The target is a tetratricopeptide repeat protein from Gammaproteobacteria.

Target sequence: MNSEELYKKAMELESKCEHKAAISTYKEIVKKSNDPRHFIAFGVCLQKCGHWKQSIEVLESGIALKPHYCEGDARLFLAKALFKSGKKGLAIKQWQHVSKMQPEYPSYESVQNEAKKMLAQNA

Starting minibinder: MDLEEILKKAGSKEVLKLMQKALATGKEEDKKAFIEAVRKNKNISEKEKEDLINLVLFLTKNMEKYRDEIMLVRDAVKYVYYELKKNQ

The two are predicted to dock like this:
């Protein structure tokens, strides 16, 4: 299966709440993929299973791919994993970064507004 | 459900825009506008329309609880938006 077909399989497994099976599939995906969507989805799946450290690593890899339209979302998930790992200062840096990013259509301002909300609650 | 394929098949930037707004605000008027645009779409089946509508209604019942899922759906909408631009 190519990475896009595997991604659809992983999303179906997650819809059935089969998160551990989805993680196994995502591990295959990231061996083949350079699509930030795949890394973000894997990072979120890991967070749902409480794998905060692995989620940080995967999300950092996704950000290193220079995402055009999902960098803000990736950084918000990264901030959540950092915060849950007791790395509040690093989480705040991610929220600060996101709050200054230019909005992207069609998700105009929602990502930036979430970051500002998190800063207001935690800074 | 294969959300990205349904949205590509619908082929409507209006559906994409209204989906994002409904998920961003959770307001009844925004959800109604999204539902109307989906129901008017000529390219997807009644089951596919129902699946899209139910997804947005489910996620917006408790947007704090489903914040992560909403962000992933938002990424899927962005992906489809750029895919539709490639074919124009």
């Amino acid at each position: 299966m190519n990475s896009e077909e595997l991604y659809k399989k992983a999303m179906e497994l997650e819809s059935k709440c089969e998160h551990k099976a989805a993680i196994s599939t995502y591990k295959e995906i990231v061996k083949k993929s350079n699509d930030p969507r795949h890394f973000i989805a894997f990072g979120v799946c890991l967070q749902k299973c409480g794998h905060w450290k692995q989620s940080i690593e995967v999300l950092e890899s996704g950000i290193a791919l220079k995402p055009h339209y999902c960098e803000g979302d990736a950084r918000l998930f990264l901030a959540k994993a950092l915060f849950k790992s007791g790395k509040k200062g690093l989480a705040i840096k991610q929220w600060q970064h996101v709050s200054k990013m230019q909005p992207e259509y069609p998700s105009y301002e929602s990502v930036q507004n979430e970051a500002k909300k998190m800063l207001a609650q935690n800074a | 459900m294969d959300l990205e394929e349904i949205l590509k098949k619908a082929g409507s930037k209006e559906v994409l825009k209204l989906m994002q707004k409904a998920l961003a605000t959770g307001k009844e008027e925004d959800k109604k506008a999204f539902i109307e645009a989906v129901r008017k779409n000529k390219n997807i089946s009644e089951k596919e329309k129902e699946d899209l509508i139910n997804l947005v209604l489910f996620l917006t019942k408790n947007m704090e609880k489903y914040r992560d899922e909403i962000m992933l759906v938002r990424d899927a909408v962005k992906y489809v938006y750029y895919e539709l631009k490639k074919n124009q």

Every structure and effect described here comes from computational prediction rather than measurement.

## Variant 1: positions 67, 68 and 71

The binder's changes were R to E at position 67, D to G at 68 and M to R at 71. R67 and D68 had formed salt bridges with target E114 and K80, respectively, while M71 lay against target L76 and F77. Binding was expected to decrease relative to the parent, here the starting design. No reliable pose emerged, but removing both salt bridges was a plausible cause.

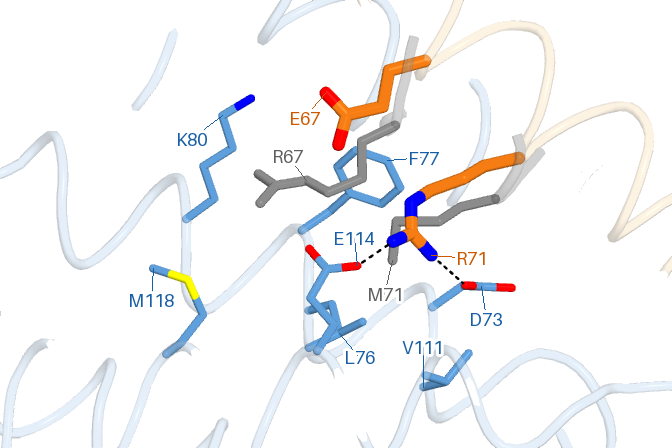
M to R at 71 and R to E at 67 near target F77, K80 and E114, with old side chains gray, new ones orange and target residues blue. Each close-up shows one of several predicted models, with close polar atoms joined by dashes; the discussion ignores those that don't recur across predictions.

## Variant 2: position 17

K to I at position 17 replaced a helix 2 lysine that only grazed target Y105. Against the parent, it likely tied on binding. Isoleucine settled against the Y105 ring, apparently to little benefit, and was not kept.

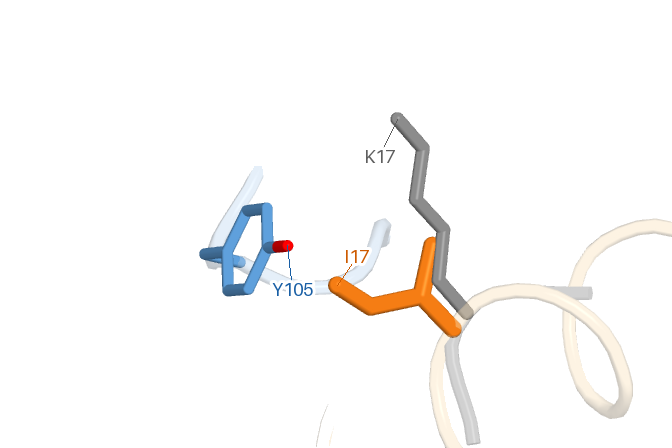
K to I at 17 beside target Y105.

## Variant 3: positions 20, 64 and 74

This variant combined Q to F at position 20, E to Y at 64 and R to Y at 74. Q20 had touched target P106, loop residue E64 had paired with target K117, and R74 had engaged target D73 and S110. The set made for a far worse predicted binder. It could not be placed reliably, perhaps because bulky rings had replaced polar side chains.

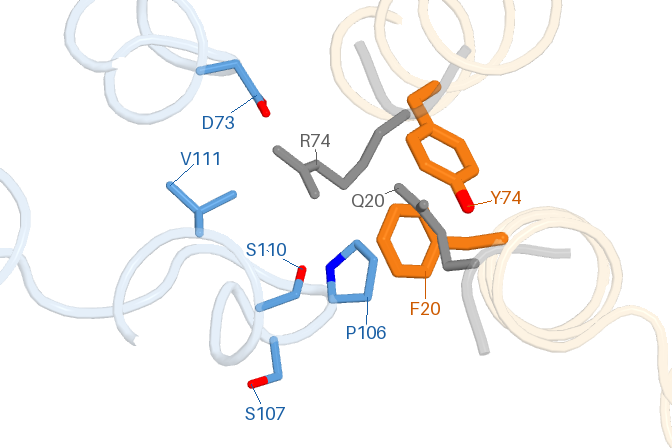
Q to F at 20 and R to Y at 74 near target D73, P106 and S110.

## Variant 4: positions 13, 74 and 76

Next came K to E at position 13, R to M at 74 and A to E at 76. Only R74 had steady contacts, a salt bridge to target D73 and a hydrogen bond to target S110. Predicted binding got far better, and this became the parent.

E13 hydrogen-bonded to target Y105, while M74 just brushed S110. E76 gained a hydrogen bond to target Y7 and a salt bridge to target R37. Reaching partners that alanine could not probably helped, though this variant alone could not divide the credit.

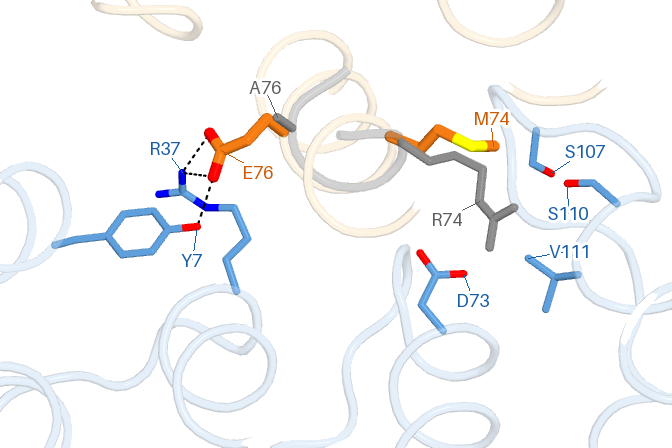
R to M at 74 and A to E at 76 near target Y7, R37, D73 and S110.

## Variant 5: positions 67, 75 and 82

Helix 5 received R to K at position 67, D to Y at 75 and Y to W at 82. R67 had paired with target E114, D75 had sat against target D73, and Y82 had contacted target H68, Y69 and Y105. The changes were predicted to leave a much poorer binder than the parent.

K67 kept the salt bridge, Y75 spread across target I40, C70, D73 and F77, and W82 retained only Y69. Binder K78 lost its hydrogen bond to the target Y69 backbone, suggesting that added bulk disturbed the helix's seating.

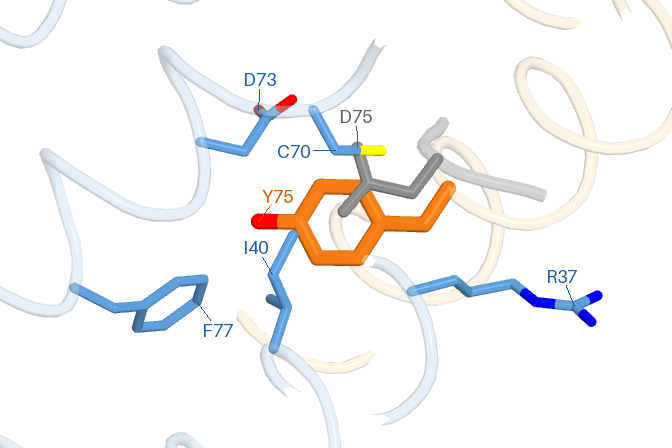
D to Y at 75 among target I40, C70, D73 and F77.

## Variant 6: positions 13, 68 and 72

The changes were E to N at position 13, D to T at 68 and L to Y at 72. E13 had bonded to target Y105, D68 had paired with target K80, and L72 had covered target I40, A41 and V44. Binding was expected to fall far below the parent's. With no trustworthy pose, a lost salt bridge and crowding at 72 were only possible explanations.

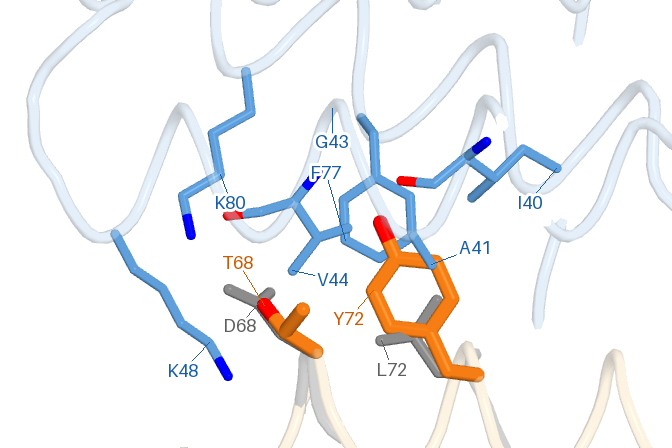
L to Y at 72 and D to T at 68, overlaid on the parent's pose, near target I40, V44, F77 and K80.

## Variant 7: position 76

E to V at position 76 replaced the glutamate that engaged target Y7 and R37. Against the parent, it likely lost heavily on binding. Valine scarcely reached R37, and binder K78 lost its bond to the target backbone. Glutamate's reach and charge therefore seemed important here.

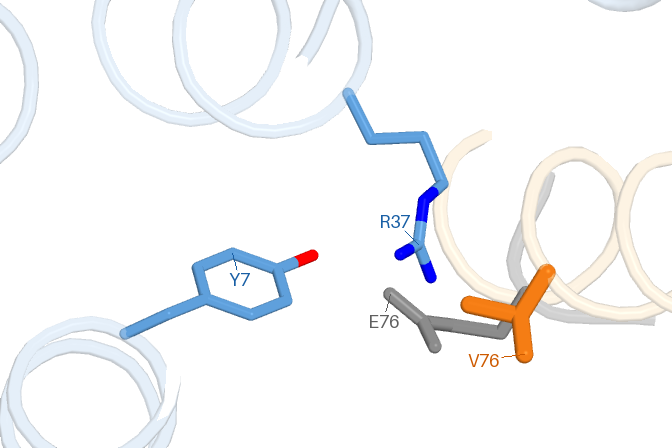
E to V at 76 beside target Y7 and R37.

## Variant 8: position 68

D to G at position 68 removed a side chain that rested on target V44 and F77 and paired with target K80. This made for a far worse predicted binder, with no dependable pose. Glycine offers no salt bridge and tends to destabilize helices, and either effect could also have contributed in variant 1.

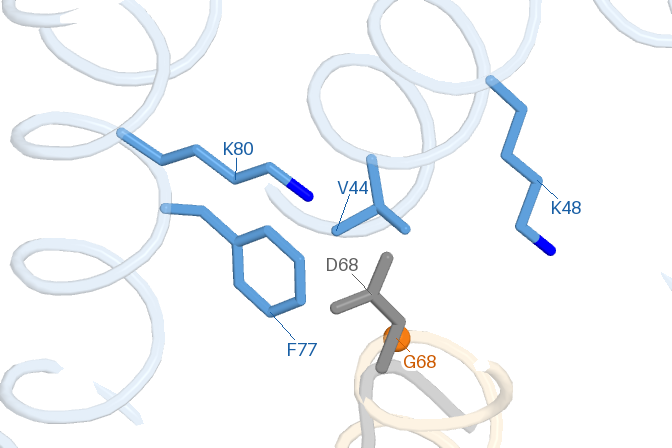
D to G at 68 near target V44, F77 and K80.

## Variant 9: position 75

D to Y at position 75 was tried alone, replacing the aspartate beside target D73. Modelled binding got much worse. Tyrosine touched target R37, I40 and C70 and bonded to the R37 backbone, but binder L72 lost target I40 and binder K78 lost its backbone bond. The ring was probably too large, despite relieving a charge repulsion.

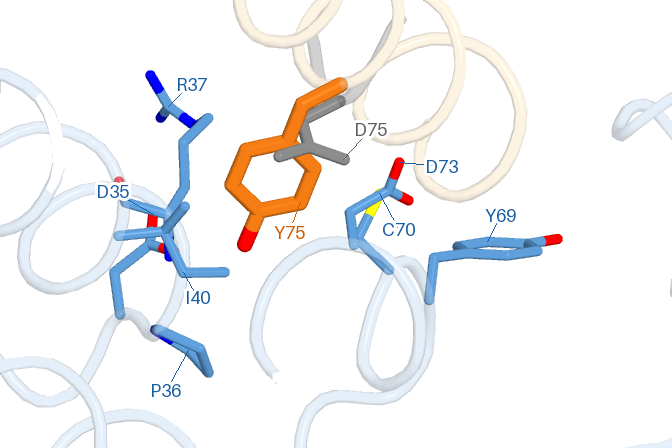
D to Y at 75 near target R37, I40, C70 and D73.

## Variant 10: positions 3, 17 and 71

This variant carried L to V at position 3, K to I at 17 and M to R at 71. L3 had no lasting contact, K17 lay on target Y105, and M71 lay on target D73, L76 and F77. The combination was predicted to leave a better binder, and it became the parent.

V3 made no steady contact, and I17 stayed on Y105. R71 still lay against L76 and F77 while adding salt bridges to target D73 and E114 and a bond to the target S110 backbone. Arginine's hydrocarbon stem and charged tip seemed to suit this greasy patch flanked by acids, although that change was never tested alone.

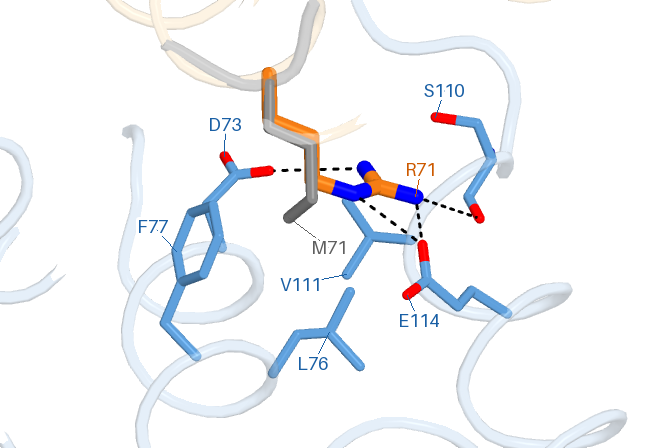
M to R at 71 among target D73, L76, F77 and E114.

## Variant 11: positions 20, 66 and 76

The changes were Q to D at position 20, Y to T at 66 and E to I at 76. Q20 had touched target P106 and Y108, Y66 had no steady partner, and E76 had held target Y7 and R37. Binding was expected to decrease relative to the parent. D20 gained hydrogen bonds to target S107 and T66 remained unengaged, but I76 only skimmed the target. As in variant 7, losing the glutamate was the likely cost.

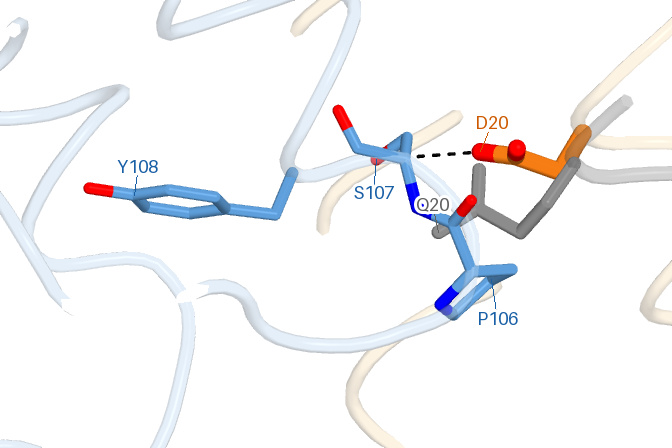
Q to D at 20 beside target P106, S107 and Y108.

## Variant 12: position 75

D to V at position 75 replaced the acid lying against target C70 and D73. Against the parent, it likely won on binding, and it was carried forward. Valine kept both contacts and added target R37, while binder L72 picked up target F77. It probably removed the repulsion with D73 without tyrosine's bulk.

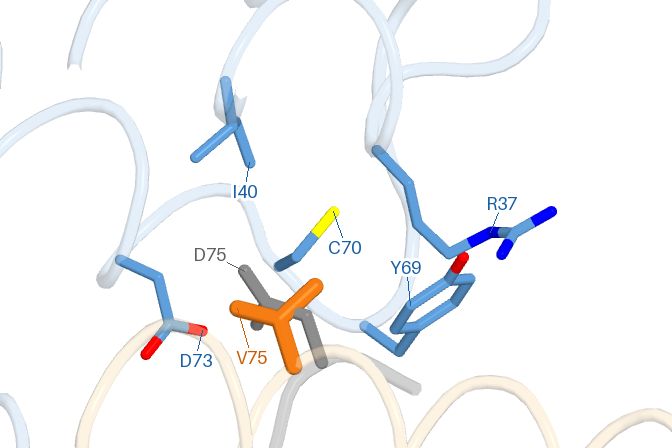
D to V at 75 among target R37, C70 and D73.

## Variant 13: positions 75, 76 and 79

Next were V to P at position 75, E to K at 76 and Y to R at 79. All three old residues had contacted target R37, among others. The set made for a far worse predicted binder.

P75 kept target C70 and D73, K76 made only glancing contacts, and R79 paired with target D35 but sat near R37. Binder K78 and Y82 lost their bonds to the target backbone. Proline may have distorted the helix, and R37 may have repelled the new positive charges.

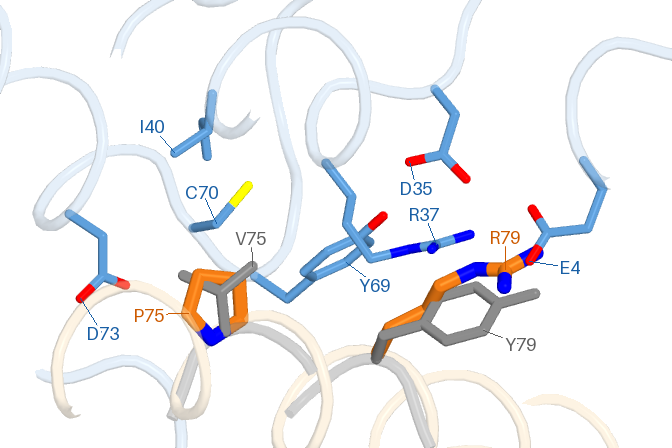
V to P at 75 and Y to R at 79 near target D35, R37, Y69 and D73.

## Variant 14: position 75

V to H at position 75 replaced the valine nestled against target R37, C70 and D73. Predicted binding got much worse. Histidine hydrogen-bonded to D73, but binder R71 lost target L76 and binder L72 lost target F77. Again, a ring here seemed to unseat its neighbours.

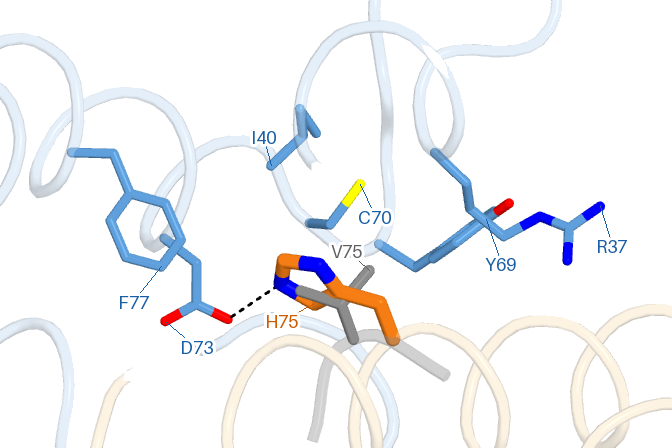
V to H at 75 near target C70, D73 and F77.

## Variant 15: position 75

V to N at position 75 altered the same contact with target R37, C70 and D73. It was predicted to leave binding about unchanged, so valine stayed. Asparagine kept C70 and D73, though some contacts elsewhere slipped, including binder K78's backbone bond. The tie suggested that being small and neutral mattered more than being hydrophobic, and that losing this bond could not alone explain the earlier drops.

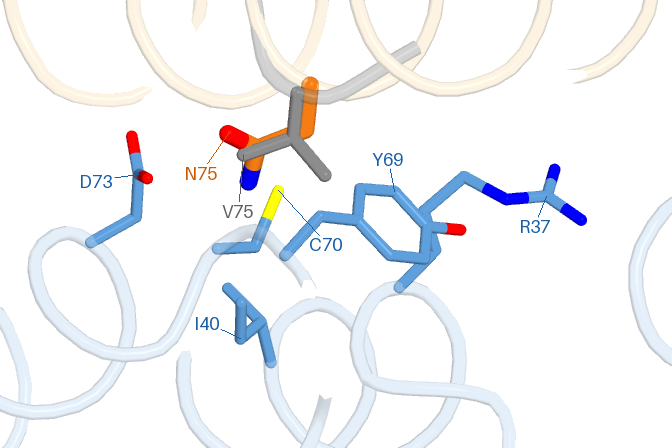
V to N at 75 near target R37, C70 and D73.

## Variant 16: position 72

L to K at position 72 replaced a leucine resting on target V44 and F77. Binding was expected to stay level with the parent, which was retained. Lysine kept V44 and formed a salt bridge with target E14, a gain perhaps offset by repulsion from target K48.

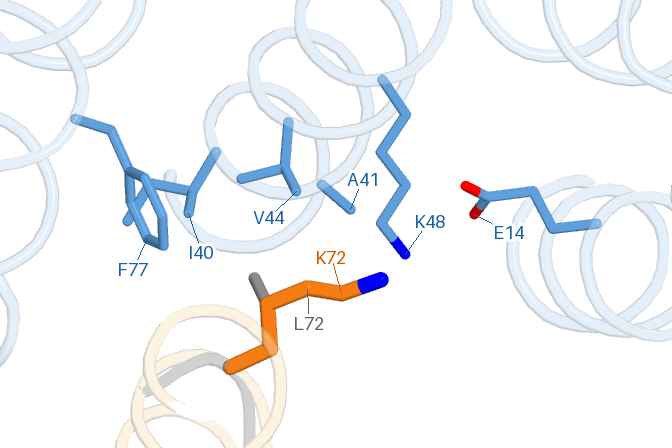
L to K at 72 near target E14, V44, K48 and F77.

## Variant 17: position 17

I to L at position 17 reshaped the side chain lying on target Y105. Against the parent, it likely tied on binding and was not kept. Leucine touched target P106 as well, but this site seemed indifferent among the residues tried.

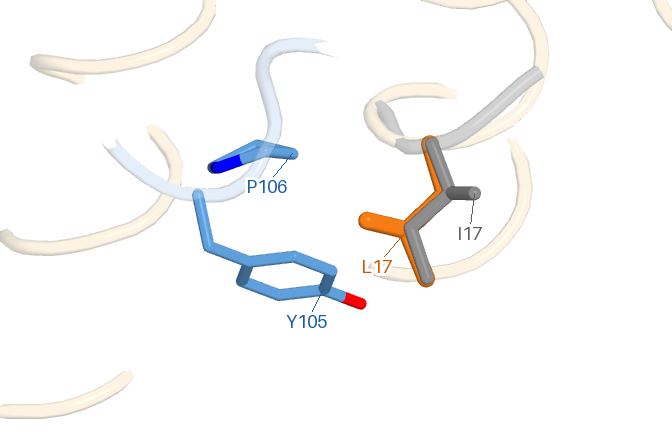
I to L at 17 beside target Y105 and P106.

## What the predictions favor

The best design was variant 12, which included the changes from variants 4 and 10 and was predicted to bind far better than the start. It carried V3, E13, I17, R71, M74, V75 and E76, and its interface was modelled with confidence.

Final sequence: MDVEEILKKAGSEEVLILMQKALATGKEEDKKAFIEAVRKNKNISEKEKEDLINLVLFLTKNMEKYRDEIRLVMVEVKYVYYELKKNQ

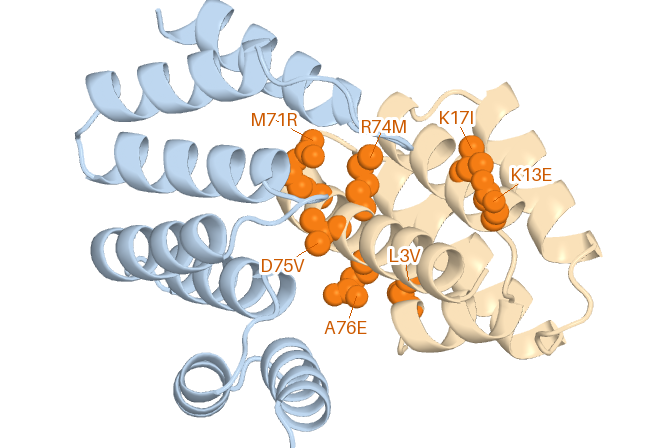
The whole final complex, with the target pale blue, the binder pale orange and side chains that differ from the start as orange spheres.

Binder helix 5 carried most of the interface. The predictions favored acids facing the target's bases: aspartate at 68 for target K80, and glutamate at 76 for target R37 and nearby Y7. At 75, beside target D73, they favored a compact, neutral residue such as valine or asparagine. Arginine at 71 appeared to suit target D73, F77 and E114, though its support came from a combined change. Binder K78, Y79, Y81 and Y82 covered the target loops around Y69 and Y105 but were never varied alone, while positions 17 and 72 tolerated both aliphatic residues and lysine.

The predictions disfavored glycine at 68, aromatic rings at 75 and giving up the glutamate at 76. Extra contacts at one position did not ensure better predicted binding, particularly when neighbouring residues lost theirs.